Designing a minibinder against D-aminoacyl-tRNA deacylase

The target was D-aminoacyl-tRNA deacylase from Candidatus Dojkabacteria, an enzyme that removes D-amino acids from mischarged tRNAs. The binding site lay mostly on loops and mixed aromatic rings, charged side chains and accessible backbone groups.

Target sequence: MKFLIQRVLEASVEVNGEKIAEINQGLLVYVGIERTDTIDDAKFLLDRVQKLKLFSDKNNKFAYTLTDIKGSLLIVPQFTLNGDIRKGSKPDFFKAMNPDSAEILFTQIKDLLLESEYSASFGIFRSYMHVKSLNDGPVTFILDSRS

Starting binder, 81 residues: GILILPPKDDDGGEPLIVNVDVEDLKEMSDEEILEALQNTLYYAGDDDFNITKVESFVNSDGSVTLIITVNGETHEITISR

Co-folded model of the target and the binder:
Amino acid sequence: MKFLIQRVLEASVEVNGEKIAEINQGLLVYVGIERTDTIDDAKFLLDRVQKLKLFSDKNNKFAYTLTDIKGSLLIVPQFTLNGDIRKGSKPDFFKAMNPDSAEILFTQIKDLLLESEYSASFGIFRSYMHVKSLNDGPVTFILDSRS
Amino acid sequence: GILILPPKDDDGGEPLIVNVDVEDLKEMSDEEILEALQNTLYYAGDDDFNITKVESFVNSDGSVTLIITVNGETHEITISR
């Protein structure tokens, strides 16, 4: 499972011109679900996100966690993170989880976060989304539960 | 390795190119490989390919031979490291 993590001052998701999710300061997280992923991959990555000091002090040093700044998560499903673009003119998605199983796992991730102390908002699985963000820094990382 | 499948009998069509790990193939059933190929077509929005059957054989040298039925035609492809 992959998280592409962006530090933001704000971010939002629109579907059909309607804002369906929004955060202020926090992390925009794109989630790529691979064929063999389970909820344990999500738990591992979320535990890492909780522990990481990705927010800067006044000296631009990484000093604060998401919880320290009382920030929010915006979680957006993004199957293209599993795309292989190294060959041919089109992405291949051989490693991606089938869409029905991926939707179930994404729902389990949502349930896990709604039971947590996190302030979390979510994109919609299988929806065409417009994502707006104000990247802070910018600061961008990739976490992979397989390595 | 690289799986290359020809398009339909339309010379304007591009081949399907899929990057596959031979070690992943060894751990997959024929049904799982078929599903993964059908899913890559789904996510790409590609309707030029209709994959209906896959048979996999692990060779003694550690390569995998795939017998794939695409667009009603059978192709034999060997994937190595």
């Amino acid at each position: 499972m992959k998280f592409l993590i962006q530090r933001v001052l704000e971010a939002s998701v629109e579907v059909n011109g309607e804002k369906i999710a929004e955060i202020n300061q926090g992390l925009l997280v794109y989630v790529g679900i691979e064929r063999t992923d389970t909820i344990d991959d999500a738990k591992f990555l979320l535990d890492r996100v909780q522990k990481l000091k990705l927010f800067s002090d006044k000296n631009n040093k990484f000093a604060y966690t998401l919880t320290d700044i009382k920030g929010s998560l915006l979680i957006v499903p993004q199957f293209t993170l599993n795309g292989d673009i190294r060959k041919g003119s089109k992405p291949d998605f051989f490693k991606a989880m089938n869409p029905d199983s991926a939707e179930i796992l994404f729902t389990q991730i949502k349930d896990l976060l709604l039971e947590s102390e996190y302030s979390a908002s979510f994109g919609i699985f299988r929806s065409y989304m417009h994502v707006k963000s104000l990247n802070d820094g910018p600061v961008t990382f990739i976490l992979d539960s397989r390595s | 390795g690289i799986l290359i499948l020809p398009p339909k009998d339309d010379d304007g069509g591009e081949p399907l190119i899929v990057n596959v790990d031979v070690e992943d193939l060894k751990e997959m059933s024929d049904e799982e490989i078929l599903e993964a190929l059908q899913n890559t077509l789904y996510y790409a929005g590609d309707d030029d390919f209709n994959i209906t059957k896959v048979e996999s054989f692990v060779n003694s040298d550690g390569s995998v031979t795939l017998i794939i039925t695409v667009n009603g035609e059978t192709h034999e492809i060997t994937i190595s490291r």

At the start, the binder's second strand ran alongside target D84, K87 and D92. Its second helix lay against the target stretch from F93 to P99, and several nonpolar binder residues gathered around target F94.

All structures and binding changes here came from a model's assessment of each variant's predicted interface, not from measurement. Each round made mutations in the best binder so far, called the reference, and was judged against it.

1. A36G+Y42E improved predicted binding, and the variant became the reference. Both positions lay on the second helix. Y42 had rested against target P99; E42 kept that contact and added a salt bridge and a backbone hydrogen bond to target R126. G36 only grazed target F94, where alanine had packed, while binder I33 now reached the ring. Charge pairing, a closer fit or both may have helped.

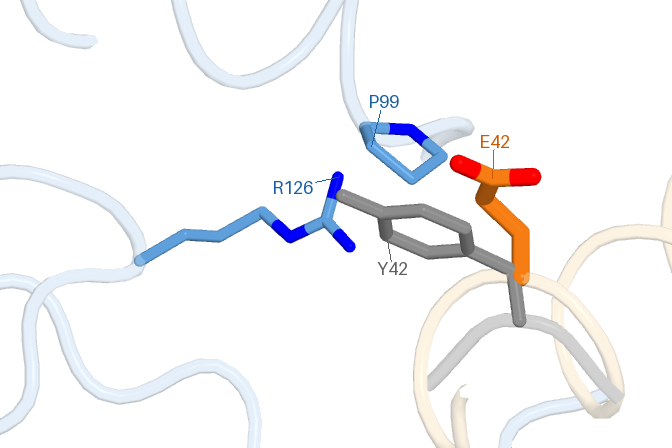
Y42E beside target P99 and R126, with the old side chain gray, the new one orange and target residues blue. Throughout, dashed lines are the polar contacts of just the one model drawn; only those that persist from model to model count as bonds in the text.

2. I33M+Y43H greatly reduced predicted binding. M33 still met target F94. Y43 had contacted target F79, F93, A96, P99 and R126 and hydrogen-bonded to the backbone of target M97, whereas histidine reached only the two phenylalanines. The smaller ring probably could not span this patch.

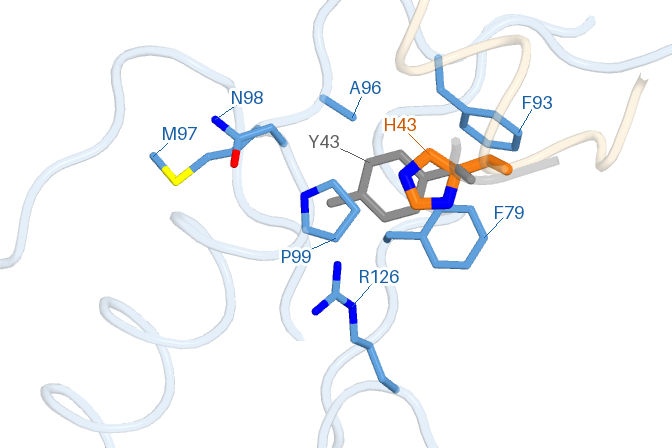
Y43H among target F79, F93, A96, M97, P99 and R126.

3. V20I+E32Q left predicted binding essentially unchanged and was not kept. On the second strand, I20 touched target F94 as valine had. On the second helix, Q32 gave up the salt bridge to target R35, suggesting that this charge pair mattered little or that its loss was offset.

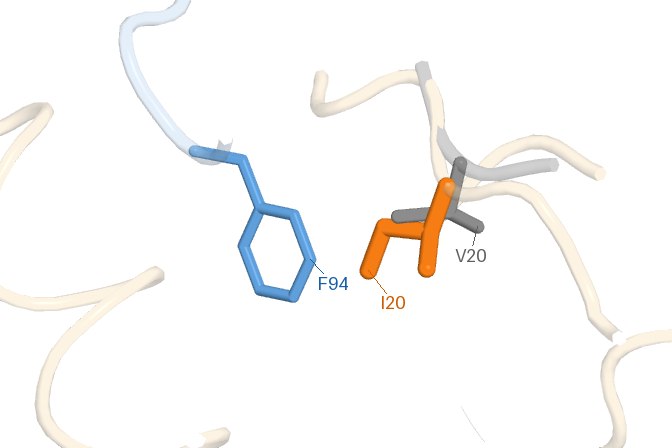
V20I next to target F94.

4. V18I+L25Y was strongly disfavored by the calculation. Strand residue 18 kept its contact with target D92 but lost target F94, as did binder V20 and I33. Y25, on the first helix, still touched that ring. The added bulk may have disturbed the nonpolar cluster around it.

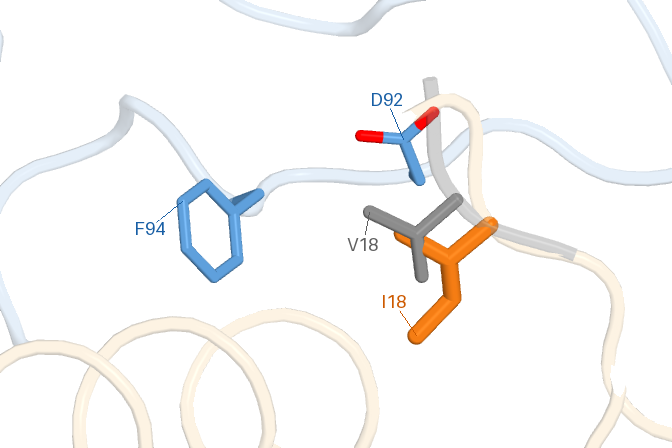
V18I with target D92 and F94.

5. N19W+Y43M gave a much poorer predicted binder. On the strand, W19 added a contact with target R86 but lost the hydrogen bond to target D84. M43 preserved most of tyrosine's packing, though not the contact with target R126 or the bond to target M97. Nonpolar surface apparently did not make up for the lost polar interactions.

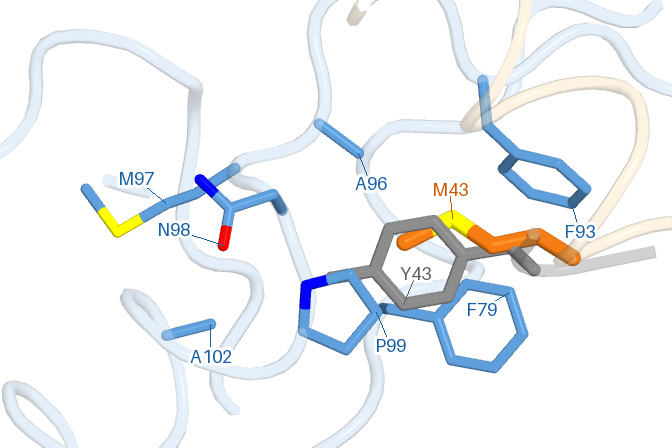
Y43M among target F79, F93, A96, M97 and P99.

6. With E42D+Y43N, predicted binding was sharply reduced. D42 retained the negative charge but, being one methylene shorter, held neither target R126 nor P99. N43 touched only target F79 and F93. Both side chains were still polar, so insufficient reach was a likely problem.

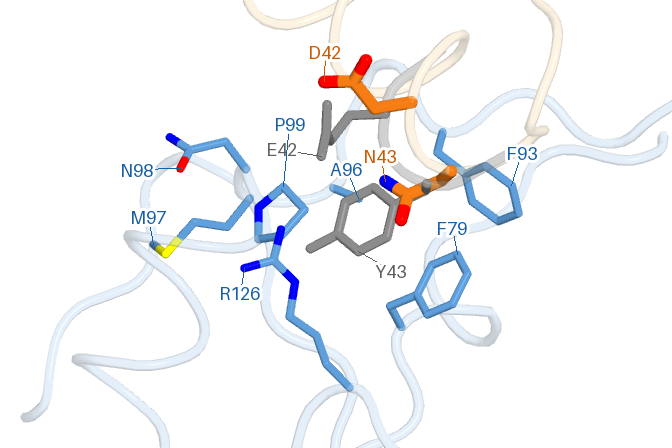
E42D+Y43N near target F79, F93, M97, P99 and R126.

7. The calculation strongly disfavored V20I+I33Y. Both original residues had contacted target F94, but the variant could not be placed reliably, so its contacts offered no explanation. Since V20I had been tolerated in round 3, crowding by the tyrosine was the likelier cause.

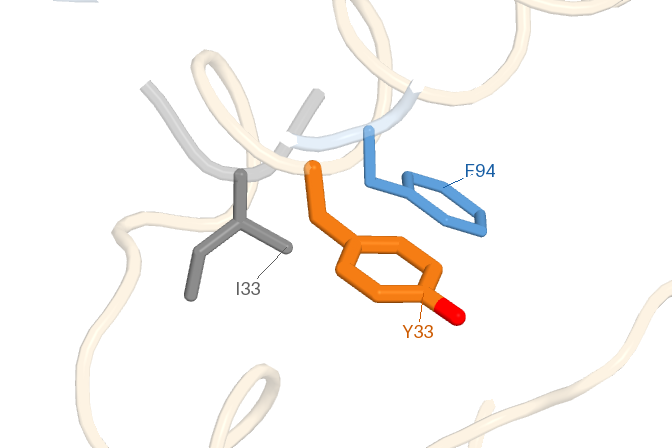
I33Y beside target F94.

8. I17L+E35L reduced predicted binding. On the strand, I17 had lain against target K87 and G88, and the differently branched leucine kept only the latter. On the helix, L35 lost glutamate's contact with target N98, a polar neighbor that may suit leucine poorly. Either loss could have mattered.

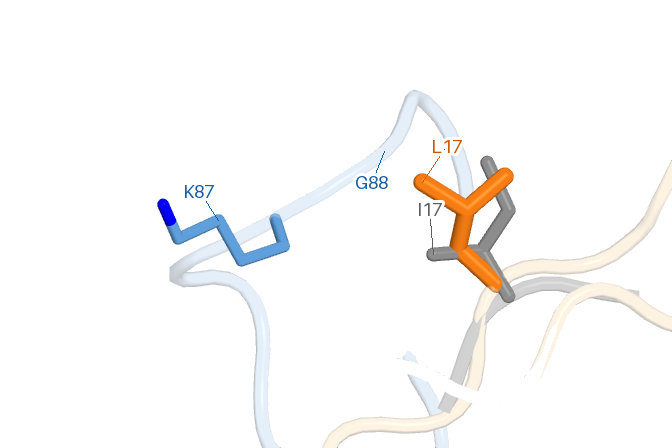
I17L with target K87 and G88.

9. T40S+T74E made a poorer predicted binder. Helix residue T40 had touched target D92 and hydrogen-bonded to the backbone of target F93 and F94. Serine engaged only F93 of these, and binder N39 lost its bond to target A96. Threonine's methyl group may have helped orient its hydroxyl, although an indirect effect from position 74, outside the interface, remained possible.

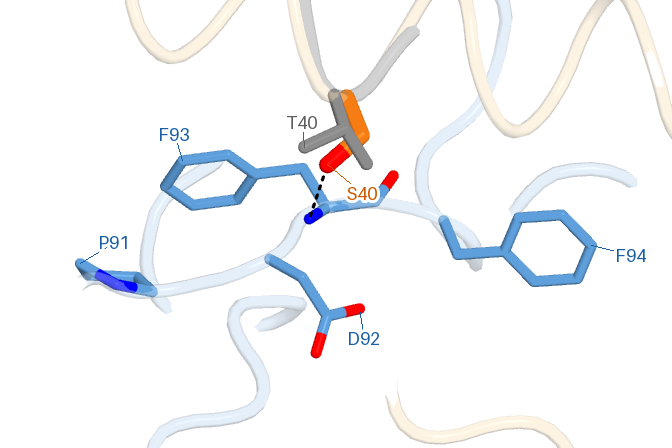
T40S along target P91, D92, F93 and F94.

10. E35Q+Y43F reduced predicted binding by a large margin. Q35 still contacted target N98. F43, which is tyrosine without the hydroxyl, kept target F79, F93 and P99 but lost A96, R126 and the bond to the M97 backbone. This pointed to the hydroxyl as an anchor, though the lost charge at position 35 could have contributed.

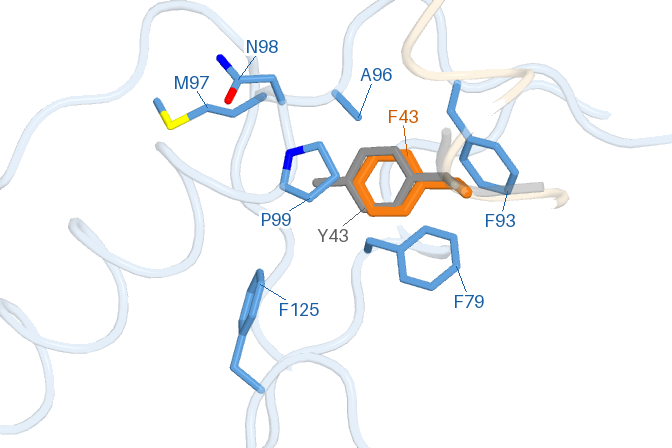
Y43F among target F79, F93, A96, M97 and P99.

11. G36A+I79L was disfavored by the calculation. The restored alanine touched target F94 again, while binder L25 and I33 lost that ring and Y43 lost target R126. Even a methyl group here may have held the helix away from its best fit. Binder position 79 had no stable target contact before or after.

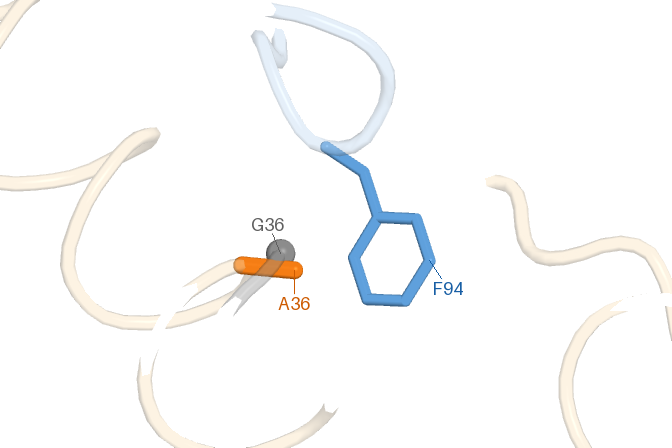
G36A next to target F94.

12. V18A+E42Y produced a far poorer predicted binder. The small A18 no longer reached target F94. Y42 stayed on target P99 but lost both the salt bridge and the backbone hydrogen bond to target R126. Two separate parts of the interface thus gave way together.

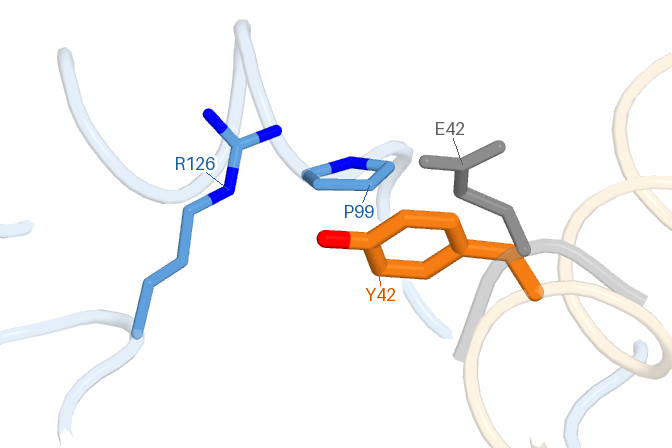
E42Y with target P99 and R126.

13. Predicted binding was reduced by I2Q+E42W. On the first strand, Q2 kept isoleucine's contact with target K87. W42 touched target N98 and P99 and retained the backbone bond to target R126, but could form no salt bridge. A large aromatic ring seemed a poor exchange for glutamate, though I2Q may have shared the cost.

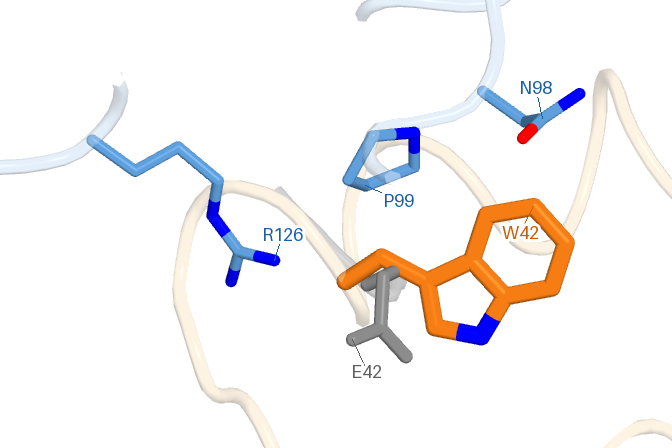
E42W near target N98, P99 and R126.

14. I2F+N39Q was heavily disfavored by the calculation. F2 still lay against target K87. The longer Q39 gained a hydrogen bond to the backbone of target F93 but left target N98, while binder E42 lost target P99 and binder Y43 lost target A96. The new bond may have come at the price of displacing the helix.

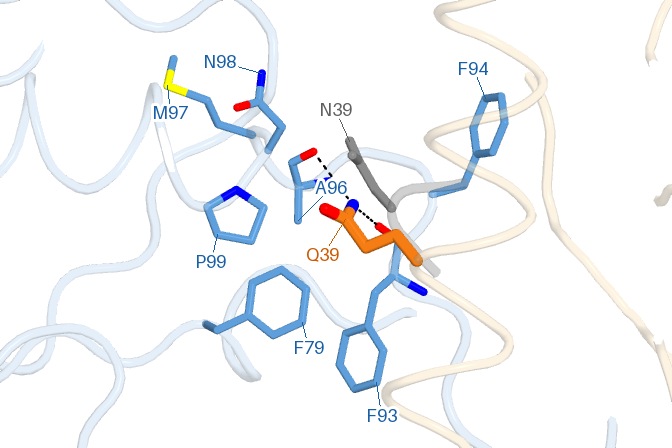
N39Q among target F93, F94, A96, N98 and P99.

15. G36L+Y43K greatly reduced predicted binding. No dependable bound arrangement emerged, so new contacts could not be assigned. Leucine plausibly crowded target F94, while lysine removed the aromatic ring and put a positive charge near target R126.

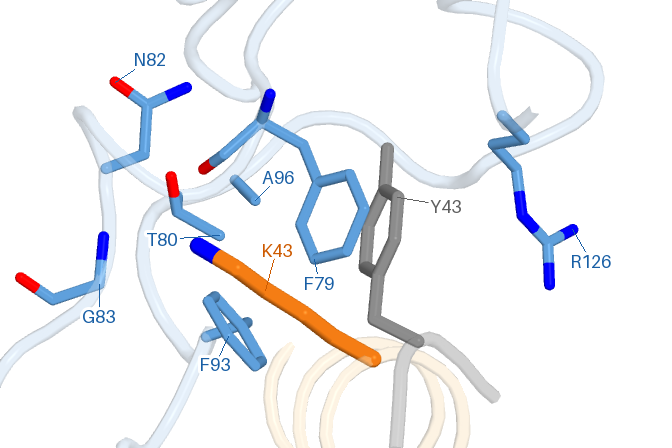
Y43K, laid onto the reference pose, with target F79, F93, A96 and R126.

16. After T40M+E42Q, predicted binding was about the same, and the reference stayed. M40 exchanged threonine's hydrogen bonds for packing against target F93, whose backbone now bonded to binder N39. Q42 kept target P99 and the backbone bond to target R126 without the salt bridge. A negative charge at position 42 therefore appeared dispensable, at least alongside M40.

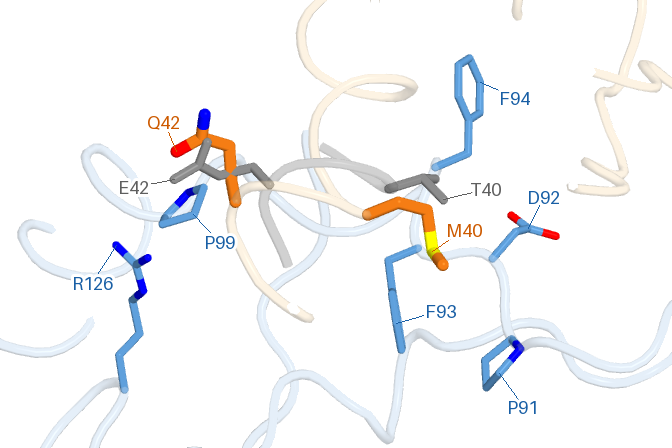
T40M+E42Q with target D92, F93, F94, P99 and R126.

17. N19R+G36I gave a much poorer predicted binder. Its placement on the target was too uncertain to interpret contacts. N19 had hydrogen-bonded to target D84, and arginine there might have been repelled by target R86 and K87. Isoleucine may have been too bulky, since every variant that enlarged G36 had fared worse.

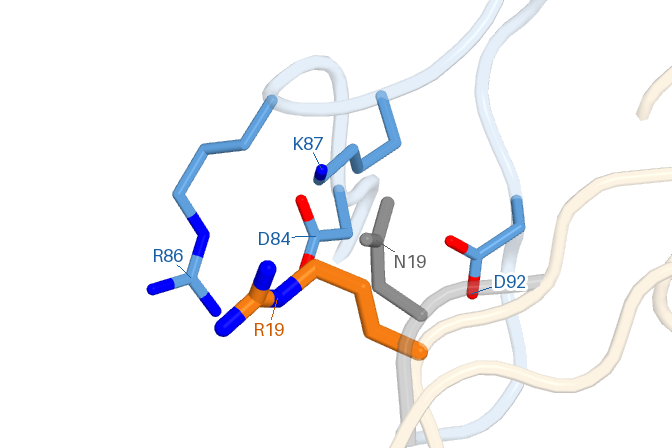
N19R near target D84, R86, K87 and D92.

18. T40N+V58I was favored by the calculation and became the new reference. The N40 amide hydrogen-bonded to the backbone of target P91 and F93, where threonine had bonded to F93 and F94. Binder N39 also engaged target F93 and binder L16 reached target D92, although N19 lost contacts. Position 58 lay outside the interface, making N40 the likelier source of the gain, but it was not tested alone.

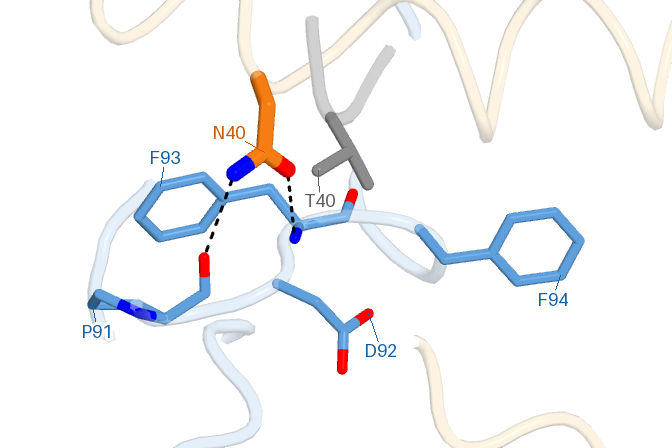
T40N along target P91, D92, F93 and F94.

19. E32D+T69D made no appreciable difference to predicted binding and was not carried forward. The shorter D32 still formed the salt bridge with target R35, suggesting some slack in this pairing. Position 69, on the fourth strand, made no lasting target contact in either form.

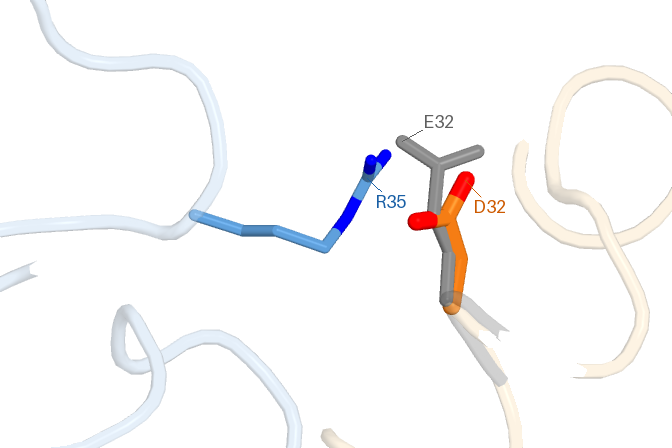
E32D beside target R35.

The best design was the reference from round 18, carrying A36G+T40N+Y42E+V58I. It was a far better predicted binder than the starting design, and its interface was modelled with confidence.

Final sequence: GILILPPKDDDGGEPLIVNVDVEDLKEMSDEEILEGLQNNLEYAGDDDFNITKVESFINSDGSVTLIITVNGETHEITISR

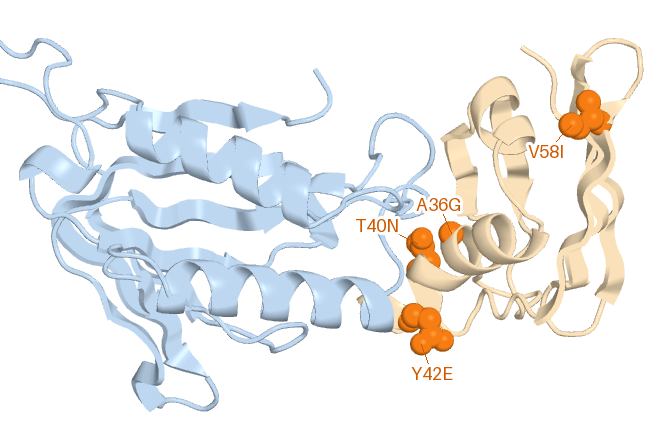
The final complex, with the target pale blue, the binder pale orange and side chains that differ from the start as orange spheres.

Because mutations came in pairs, the preferences at single positions remained inferences. The predictions most consistently favored tyrosine at binder position 43, with its ring against target F79 and P99 and its hydroxyl available to the target M97 backbone. At position 42 they favored glutamate, or glutamine in one pairing, to reach target P99 and R126. Asparagines at 39 and 40 suited the exposed backbone of target P91, F93 and A96.

Around target F94, the predictions favored a close-fitting nonpolar cluster of binder V18, V20, M28, I33 and L37, with glycine at 36 leaving room. Conservative changes at binder positions 20 and 32 were tolerated. The calculation disfavored variants that replaced Y43, enlarged G36, resized V18, lengthened N39, made position 42 shorter or aromatic, or added bulk at 19, 25 or 33. Overall, it favored a binder that enclosed target F94 without crowding and offered the neighboring backbone polar groups of matching reach.